Mutating a minibinder against a fungal Gfo/Idh/MocA-like oxidoreductase domain

The starting design is an 89-residue minibinder: MSLLEEAKKLEKEGKLKVKVRDENGEDLTGRVKLKYDEEEDALDVVYINEKGQIWIDNLNPDDIDFDDDLSFELEVEIGGDIIFIRIIQ

Its target is a Gfo/Idh/MocA-like oxidoreductase C-terminal domain-containing protein from Pleosporomycetidae, possibly a single domain of it: MHHQLSVLVEGPGLTPTARSHWSFLLSTPPHHLGLLLNVVVLDHATLTYGFEARSGHPVTTTSSEGRVVIADIPANRYREVVEVVSREAAPRDGVDRCQDWILSALISLEAEELVPAGTAALVSEMVGETAASVAARPGERWIPSGPG

Backbone model:
Amino acid sequence: MHHQLSVLVEGPGLTPTARSHWSFLLSTPPHHLGLLLNVVVLDHATLTYGFEARSGHPVTTTSSEGRVVIADIPANRYREVVEVVSREAAPRDGVDRCQDWILSALISLEAEELVPAGTAALVSEMVGETAASVAARPGERWIPSGPG
Amino acid sequence: MSLLEEAKKLEKEGKLKVKVRDENGEDLTGRVKLKYDEEEDALDVVYINEKGQIWIDNLNPDDIDFDDDLSFELEVEIGGDIIFIRIIQ
């Protein structure tokens, strides 16, 4: 059994100041529910985030633009991925946001060889980009939210 | 009516009360809430661990161990921890 690690992209992200929200989604194709690993804003004034995980999150939703496939995860590494991501400090410096946290977590995952070498570099090129720009990147990693 | 269905009813009415402990008997009641999710017609467990992280899982009737001695304690694995939820009537 293999799992799929993806970055779920919510919102069009049309300007650098109104970026898409990114979260991790661990899924087990063809199952329609997965584990969402996310940071949520706890205090808008200080831009303080907290880690939040949700089992039973739909893999495909109309509320998201789509997702970027990052890696195939063997079943025996699944808990390690969750542990590494959950240990990554959520943003609380008043500057970093969810996309910065995703990149930081991918650097940690890559250091543990849980995702392929070069993953963090690839994703770093997407930070601040529109969802359309992320979707249009070569490599066929993008899975759009359903046809509607 | 199953225990899960009764808990859903009580939560919708704002009457659900629980006691929660860990594997060692430590009281976790203030770190756990059961919340009705209207979209999924499900009861969610919201668990806040010692690091302040929020872990959310649905209670699935097929995943609930039913205790034959009728203790009404739900054993839940969430966020890598095991917690025990007792519904208080």

All structures here are predictions, and every effect on binding is judged from those models without any measurement.

The binder lays its fourth strand alongside a target strand, with I54 and I56 pairing through backbone hydrogen bonds to target F51, A53 and S55. Their side chains rest on target E52, and I56 also on target R54. Binder W55 lies against target F51, A53, V82 and S86. Binder Q53 touches target F51 and hydrogen-bonds to the backbone of target S86, while binder D57 leans on target S55. From neighboring strands, binder D37 and D44 form salt bridges with target R54. Mutations always refer to the binder, and each candidate is built on and compared with the baseline, the best design so far.

N58A+N60Y+D81M is a large predicted gain for binding. On the fourth strand, N58 only grazed target R54 and S55, whereas A58 pairs its backbone with target S55 and packs against target G56. Loop residue 60, previously uninvolved, now sets a tyrosine against target L33 and G56 and hydrogen-bonds to that glycine's backbone. Binder E40 also reaches target P58, and binder I56 adds a hydrogen bond to target S55. Position 81 stays off the interface. Extended strand pairing and aromatic packing probably explain the gain, though the credit cannot be divided. This becomes the baseline.

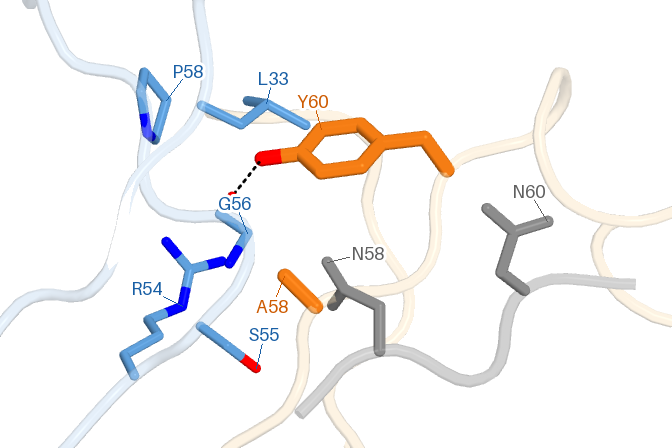
N58A and N60Y near target L33, R54, S55, G56 and P58, with old side chains gray, new ones orange and target residues blue. The close-ups each come from a single predicted structure, whose polar contacts are dashed; the text goes by what most predictions agree on, which may be fewer bonds.

In terms of predicted binding, E40D+D44E+A58S is a step backward from the baseline. The shorter D40 no longer reaches target P58. E44 keeps the salt bridge to target R54, but binder D37 loses its own. S58 retains the strand pairing and hydrogen-bonds to target R54, yet both it and binder Y60 lose contact with target G56. The new polar contact apparently does not repay the lost packing.

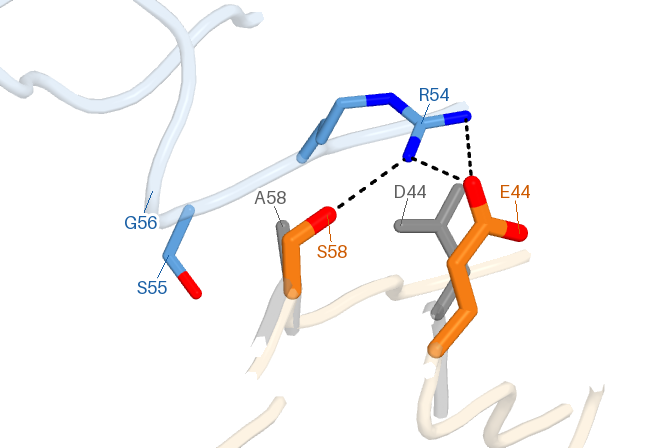
A58S and D44E beside target R54, S55 and G56.

Under D44L+D57E, the modelled interface becomes much weaker. Leucine cannot pair with a charge, and L44 merely brushes target R54. E57 hydrogen-bonds to target S55, as D57 does in the baseline, but binder A58 loses its backbone pairing with that serine and binder E40 leaves target P58. The missing salt bridge is a likely cause, although the longer residue at 57 may contribute.

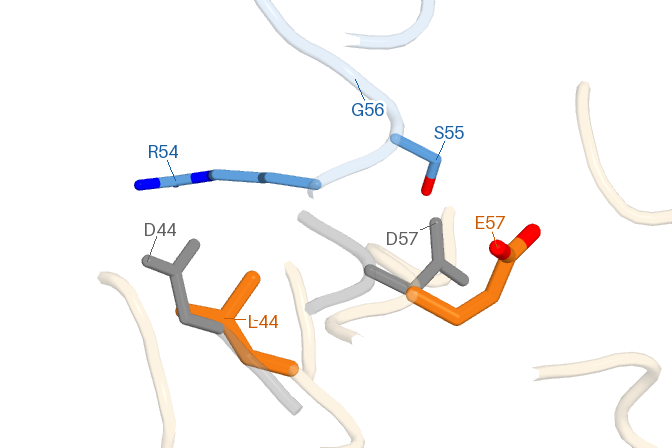
D57E and D44L beside target R54, S55 and G56.

In silico, D44E+A58N should lower affinity for the target. The restored asparagine again only skims target R54 and S55, giving up alanine's backbone pairing and its contact with target G56. E44 still bridges to target R54, while the binder's D37 bridge and E40 packing disappear. Alanine seems to fit the end of the strand better, though D44E confounds the comparison.

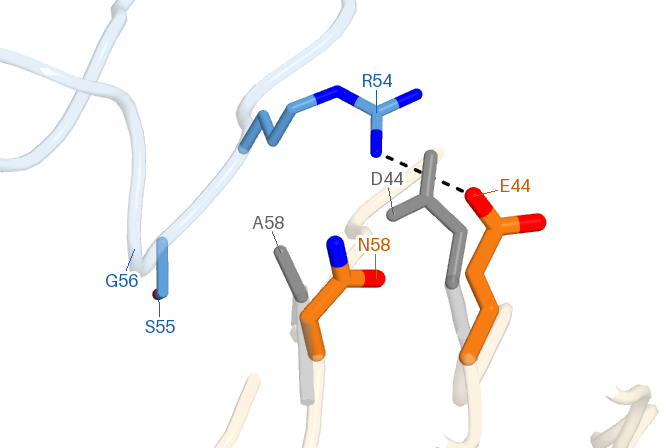
A58N and D44E next to target R54, S55 and G56.

Once A42S+D44E is introduced, the design becomes a weaker binder in the prediction. On the third strand, A42 just reached target R54, and S42 makes no lasting contact. Binder E77 gains a salt bridge to target R79, but the D37 bridge goes again, along with binder E40 on target P58 and binder A58 on target G56. Glutamate at 44 keeps the charge, so its extra length may be what unsettles the surroundings.

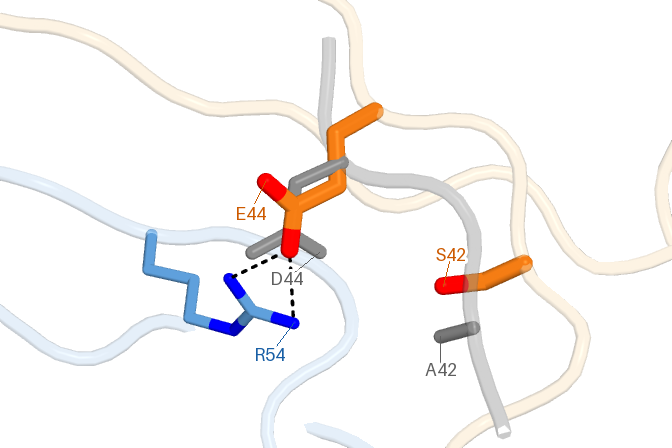
D44E and A42S around target R54.

E40R+A42L is a predicted loss for binding. R40 trades packing on target P58 for a positive charge close to target R54, which plausibly repels it. L42 finds no stable contact despite its size, and the binder's D37 bridge and A58 packing are lost. The baseline stands.

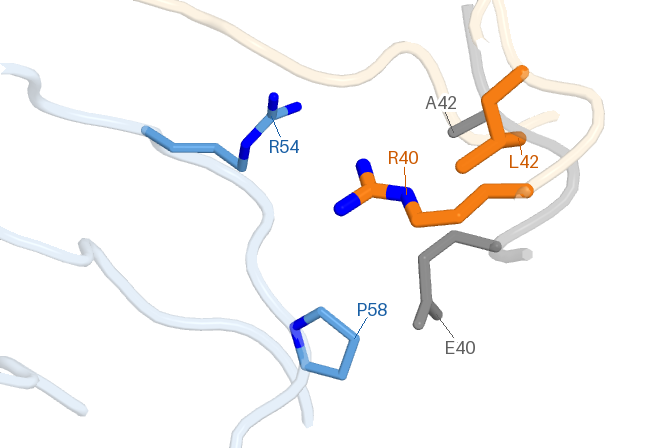
E40R and A42L near target R54 and P58.

For binding, W55L+I56H is a long step backward in the models, which no longer place the binder with confidence. W55 spanned target F51, A53, V82 and S86, and I56 packed on target E52 and R54 while pairing with the target strand. Leucine offers less surface than tryptophan, and histidine is more polar than isoleucine. Either could undermine the center of the interface, but there are no reliable new contacts to inspect.

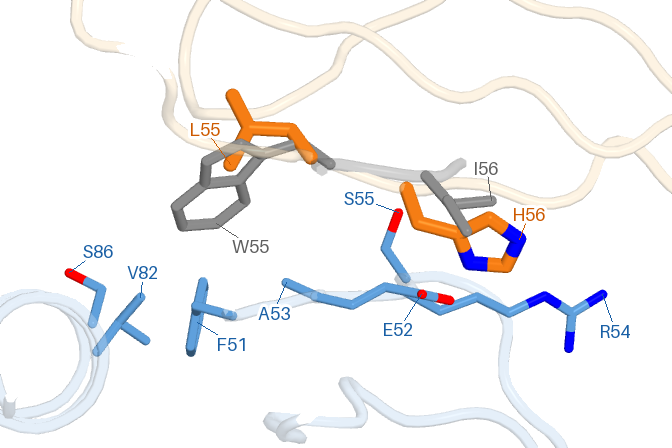
I56H and W55L, laid onto the earlier design's pose, with target F51, E52, A53, R54, S55, V82 and S86.

With E40F, the interface is expected to become stronger. The loop glutamate touched only target P58, while phenylalanine packs against target R54, H57, P58 and T61. A flat, uncharged ring suits proline, histidine and the long arginine side chain, so broader packing is the likely reason. The gain belongs to this lone mutation, which joins the baseline.

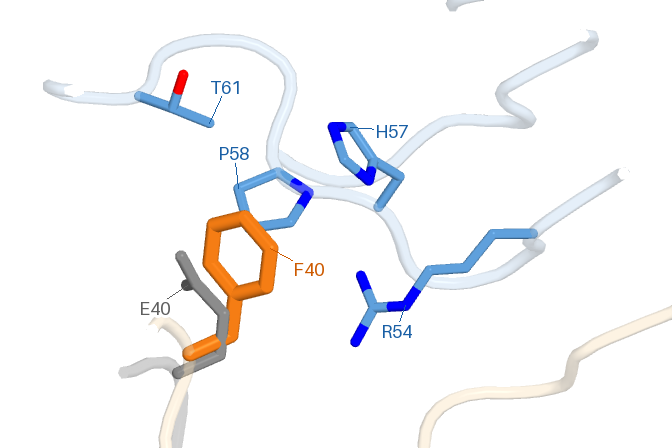
E40F among target R54, H57, P58 and T61.

In silico, L4Y+A42T should raise affinity. T42 turns alanine's glancing contact with target R54 into a hydrogen bond. Threonine's branched side chain favors strands and may position its hydroxyl in a way that serine did not. Position 4, in the first helix, contacts the target neither before nor after, so T42 is the likelier contributor, although it is not isolated. Both are carried forward.

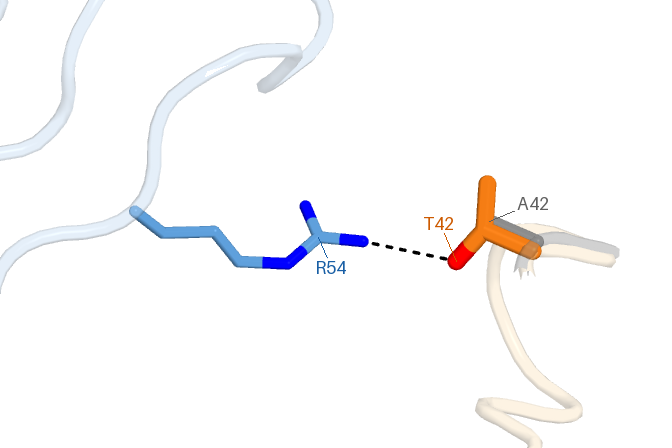
A42T beside target R54.

Once K9E+V46I+G79A is introduced, the design is predicted to bind about as tightly as before. These helix, strand and loop positions have no steady contact with the target in either form. A hydrogen bond that the baseline makes from binder E39 to target S63 drops out at no evident cost. The mutations are not kept.

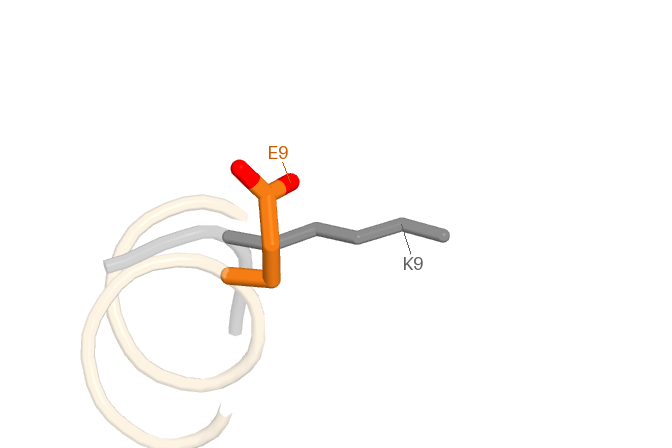
K9E, with no target residue close enough to draw.

E50D+Y60N is a computed loss for binding. Loop position 50 is off the interface with either acid. N60 only grazes target L33 and G56, where tyrosine supplied packing and a hydrogen bond. Binder A58 picks up target R54, but binder D37, E39 and F40 lose their contacts with target R54, S63 and T61, respectively. Asparagine is probably too short and polar to replace the ring.

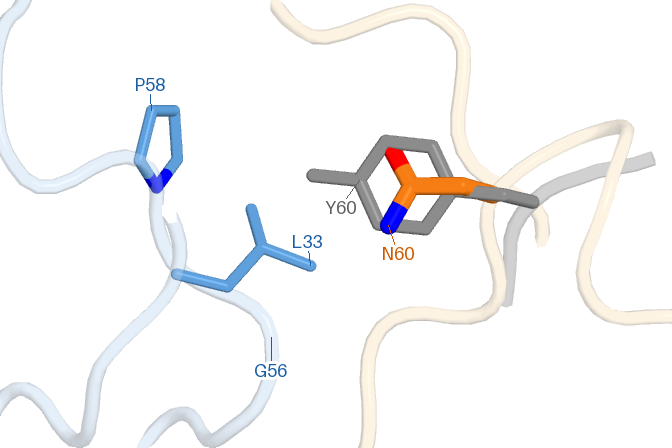
Y60N near target L33, G56 and P58.

In terms of predicted binding, F40R+I56G falls far behind the baseline. R40 keeps only target P58 from the patch that phenylalanine covered. G56 in the binder preserves the backbone hydrogen bonds but has no side chain to lay on target E52 and R54. Binder D37 and T42 also release that arginine, and binder E39 releases target S63. Strand pairing appears insufficient without the packing around it.

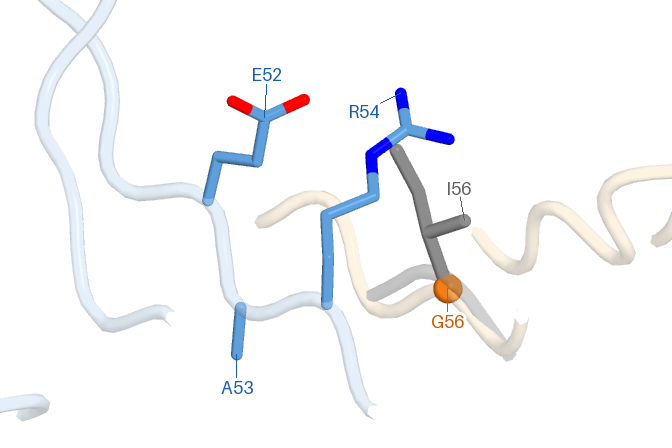
I56G opposite target E52, A53 and R54.

Under E39T+D44Q+Y60S, the predicted interface weakens sharply. T39 loses the hydrogen bond to target S63, and S60 reaches neither target L33 nor G56. Neutral Q44 reduces the salt bridge with target R54 to a hydrogen bond. Binder T42 lets go of the same arginine, and binder F40 slips off target H57 and T61. Losing charge and ring together probably accounts for much of the drop.

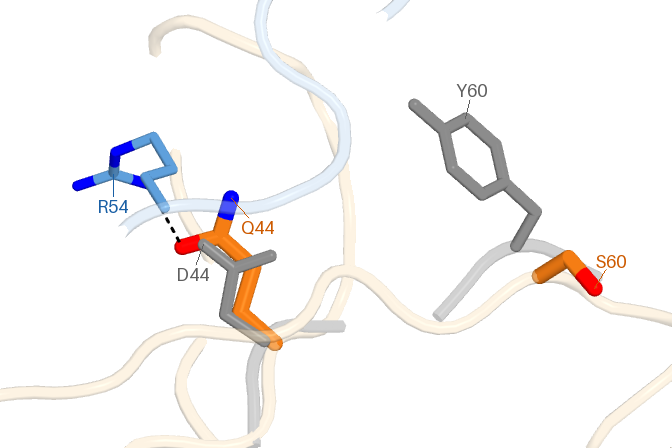
Y60S and D44Q with target R54, the old binder laid onto the new pose.

In silico, E39D+F40W+D57G should lower affinity substantially. The binder shifts on the target: D39 misses target S63, W40 holds only target P58, and G57 scarcely meets target S55, to which the aspartate was hydrogen-bonded. Glycine may loosen the pairing strand and tryptophan may crowd the loop, but the shift cannot be assigned to one mutation.

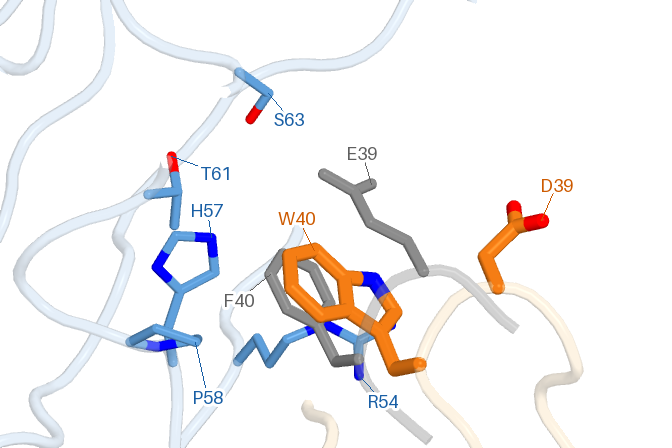
F40W and E39D near target R54, H57, P58, T61 and S63.

With F40W+Q53M in place, the design becomes a weaker binder in the models. Here W40 covers the same target residues as phenylalanine, so the larger ring can fit but reaches nothing new. M53 still packs on target F51 but lacks the amide that bonded to the backbone of target S86. Binder E39 also leaves target S63. The missing amide is a plausible cause, though tryptophan may share the blame.

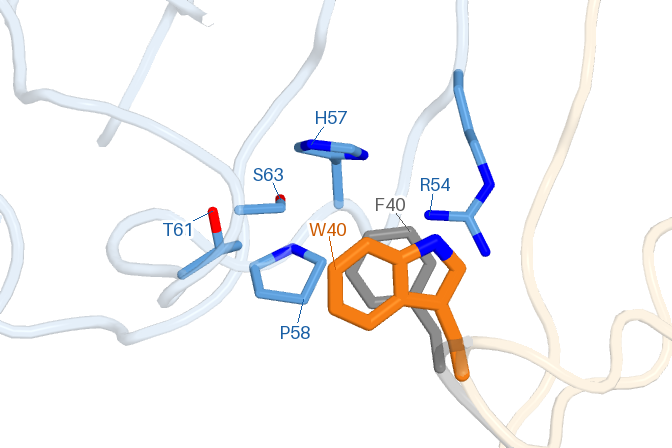
F40W among target R54, H57, P58, T61 and S63.

F40W+D44E+Y60V is a large predicted loss for binding. W40 retains target P58 and T61 but loses target R54 and H57. E44 keeps its salt bridge, while the binder's D37 and E39 contacts vanish. V60 makes no steady contact, which suggests that hydrophobicity at 60 is not enough without tyrosine's reach or hydrogen bonding.

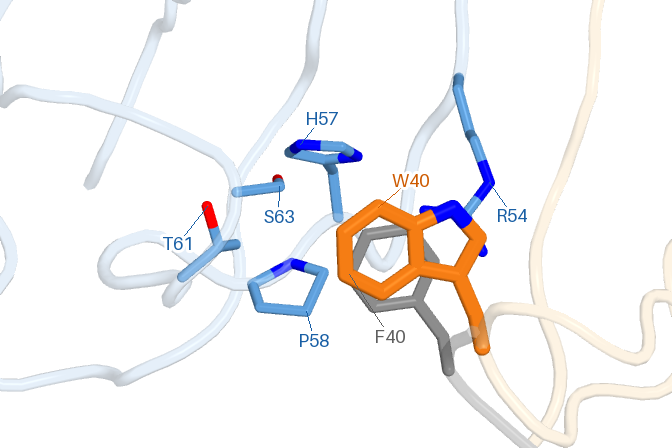
F40W with target R54, H57, P58, T61 and S63.

For predicted binding, E50D is neither a gain nor a loss relative to the baseline, and it is not kept. Position 50 remains clear of the target. This points to Y60N as the costly part of E50D+Y60N. The bridge from binder D37 to target R54 also disappears here, so its absence alone probably does not explain the earlier losses.

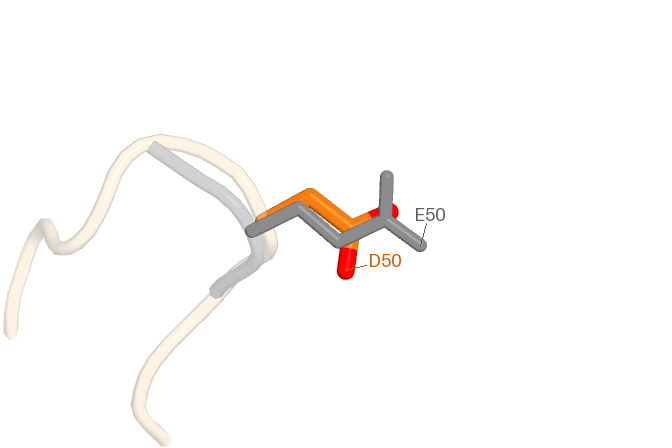
E50D, with no target residue near enough to show.

The best design carries L4Y+E40F+A42T+N58A+N60Y+D81M. It has a confidently modelled interface and is predicted to bind far better than the start: MSLYEEAKKLEKEGKLKVKVRDENGEDLTGRVKLKYDEEFDTLDVVYINEKGQIWIDALYPDDIDFDDDLSFELEVEIGGMIIFIRIIQ

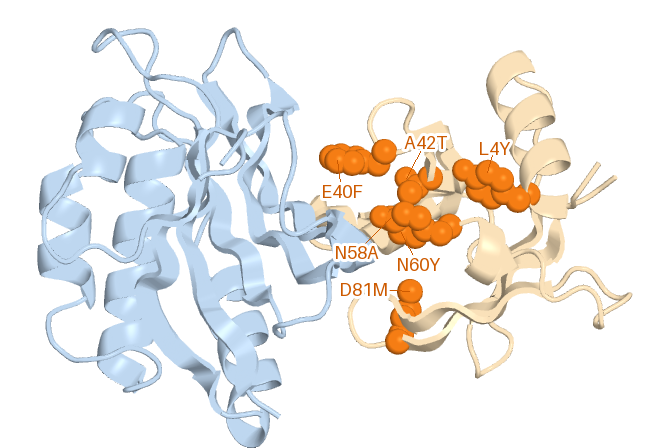
The final complex, with the target pale blue, the binder pale orange and side chains that differ from the start as orange spheres.

For this target, the predictions favor a binder strand that pairs with target F51 through S55 using I54, I56 and a small alanine at 58. Along it, they favor a broad aromatic at 55 against target F51, A53, V82 and S86, a branched hydrophobic side chain at 56 over target E52 and R54, glutamine at 53 for the backbone of target S86, and aspartate at 57 for target S55. In the binder's loops, phenylalanine at 40 suits the patch around target P58, and tyrosine at 60 suits target L33 and G56. Target R54 is best met by aspartate at 44 and threonine at 42. The contacts from binder D37 and E39 appear more dispensable.

The models disfavor arginine at 40, longer or uncharged replacements at 44, glycine in the pairing strand and small residues at 60, and they show no advantage for tryptophan at 40. Most of these preferences are inferred from combined mutations, with the single change E40F giving the most direct evidence.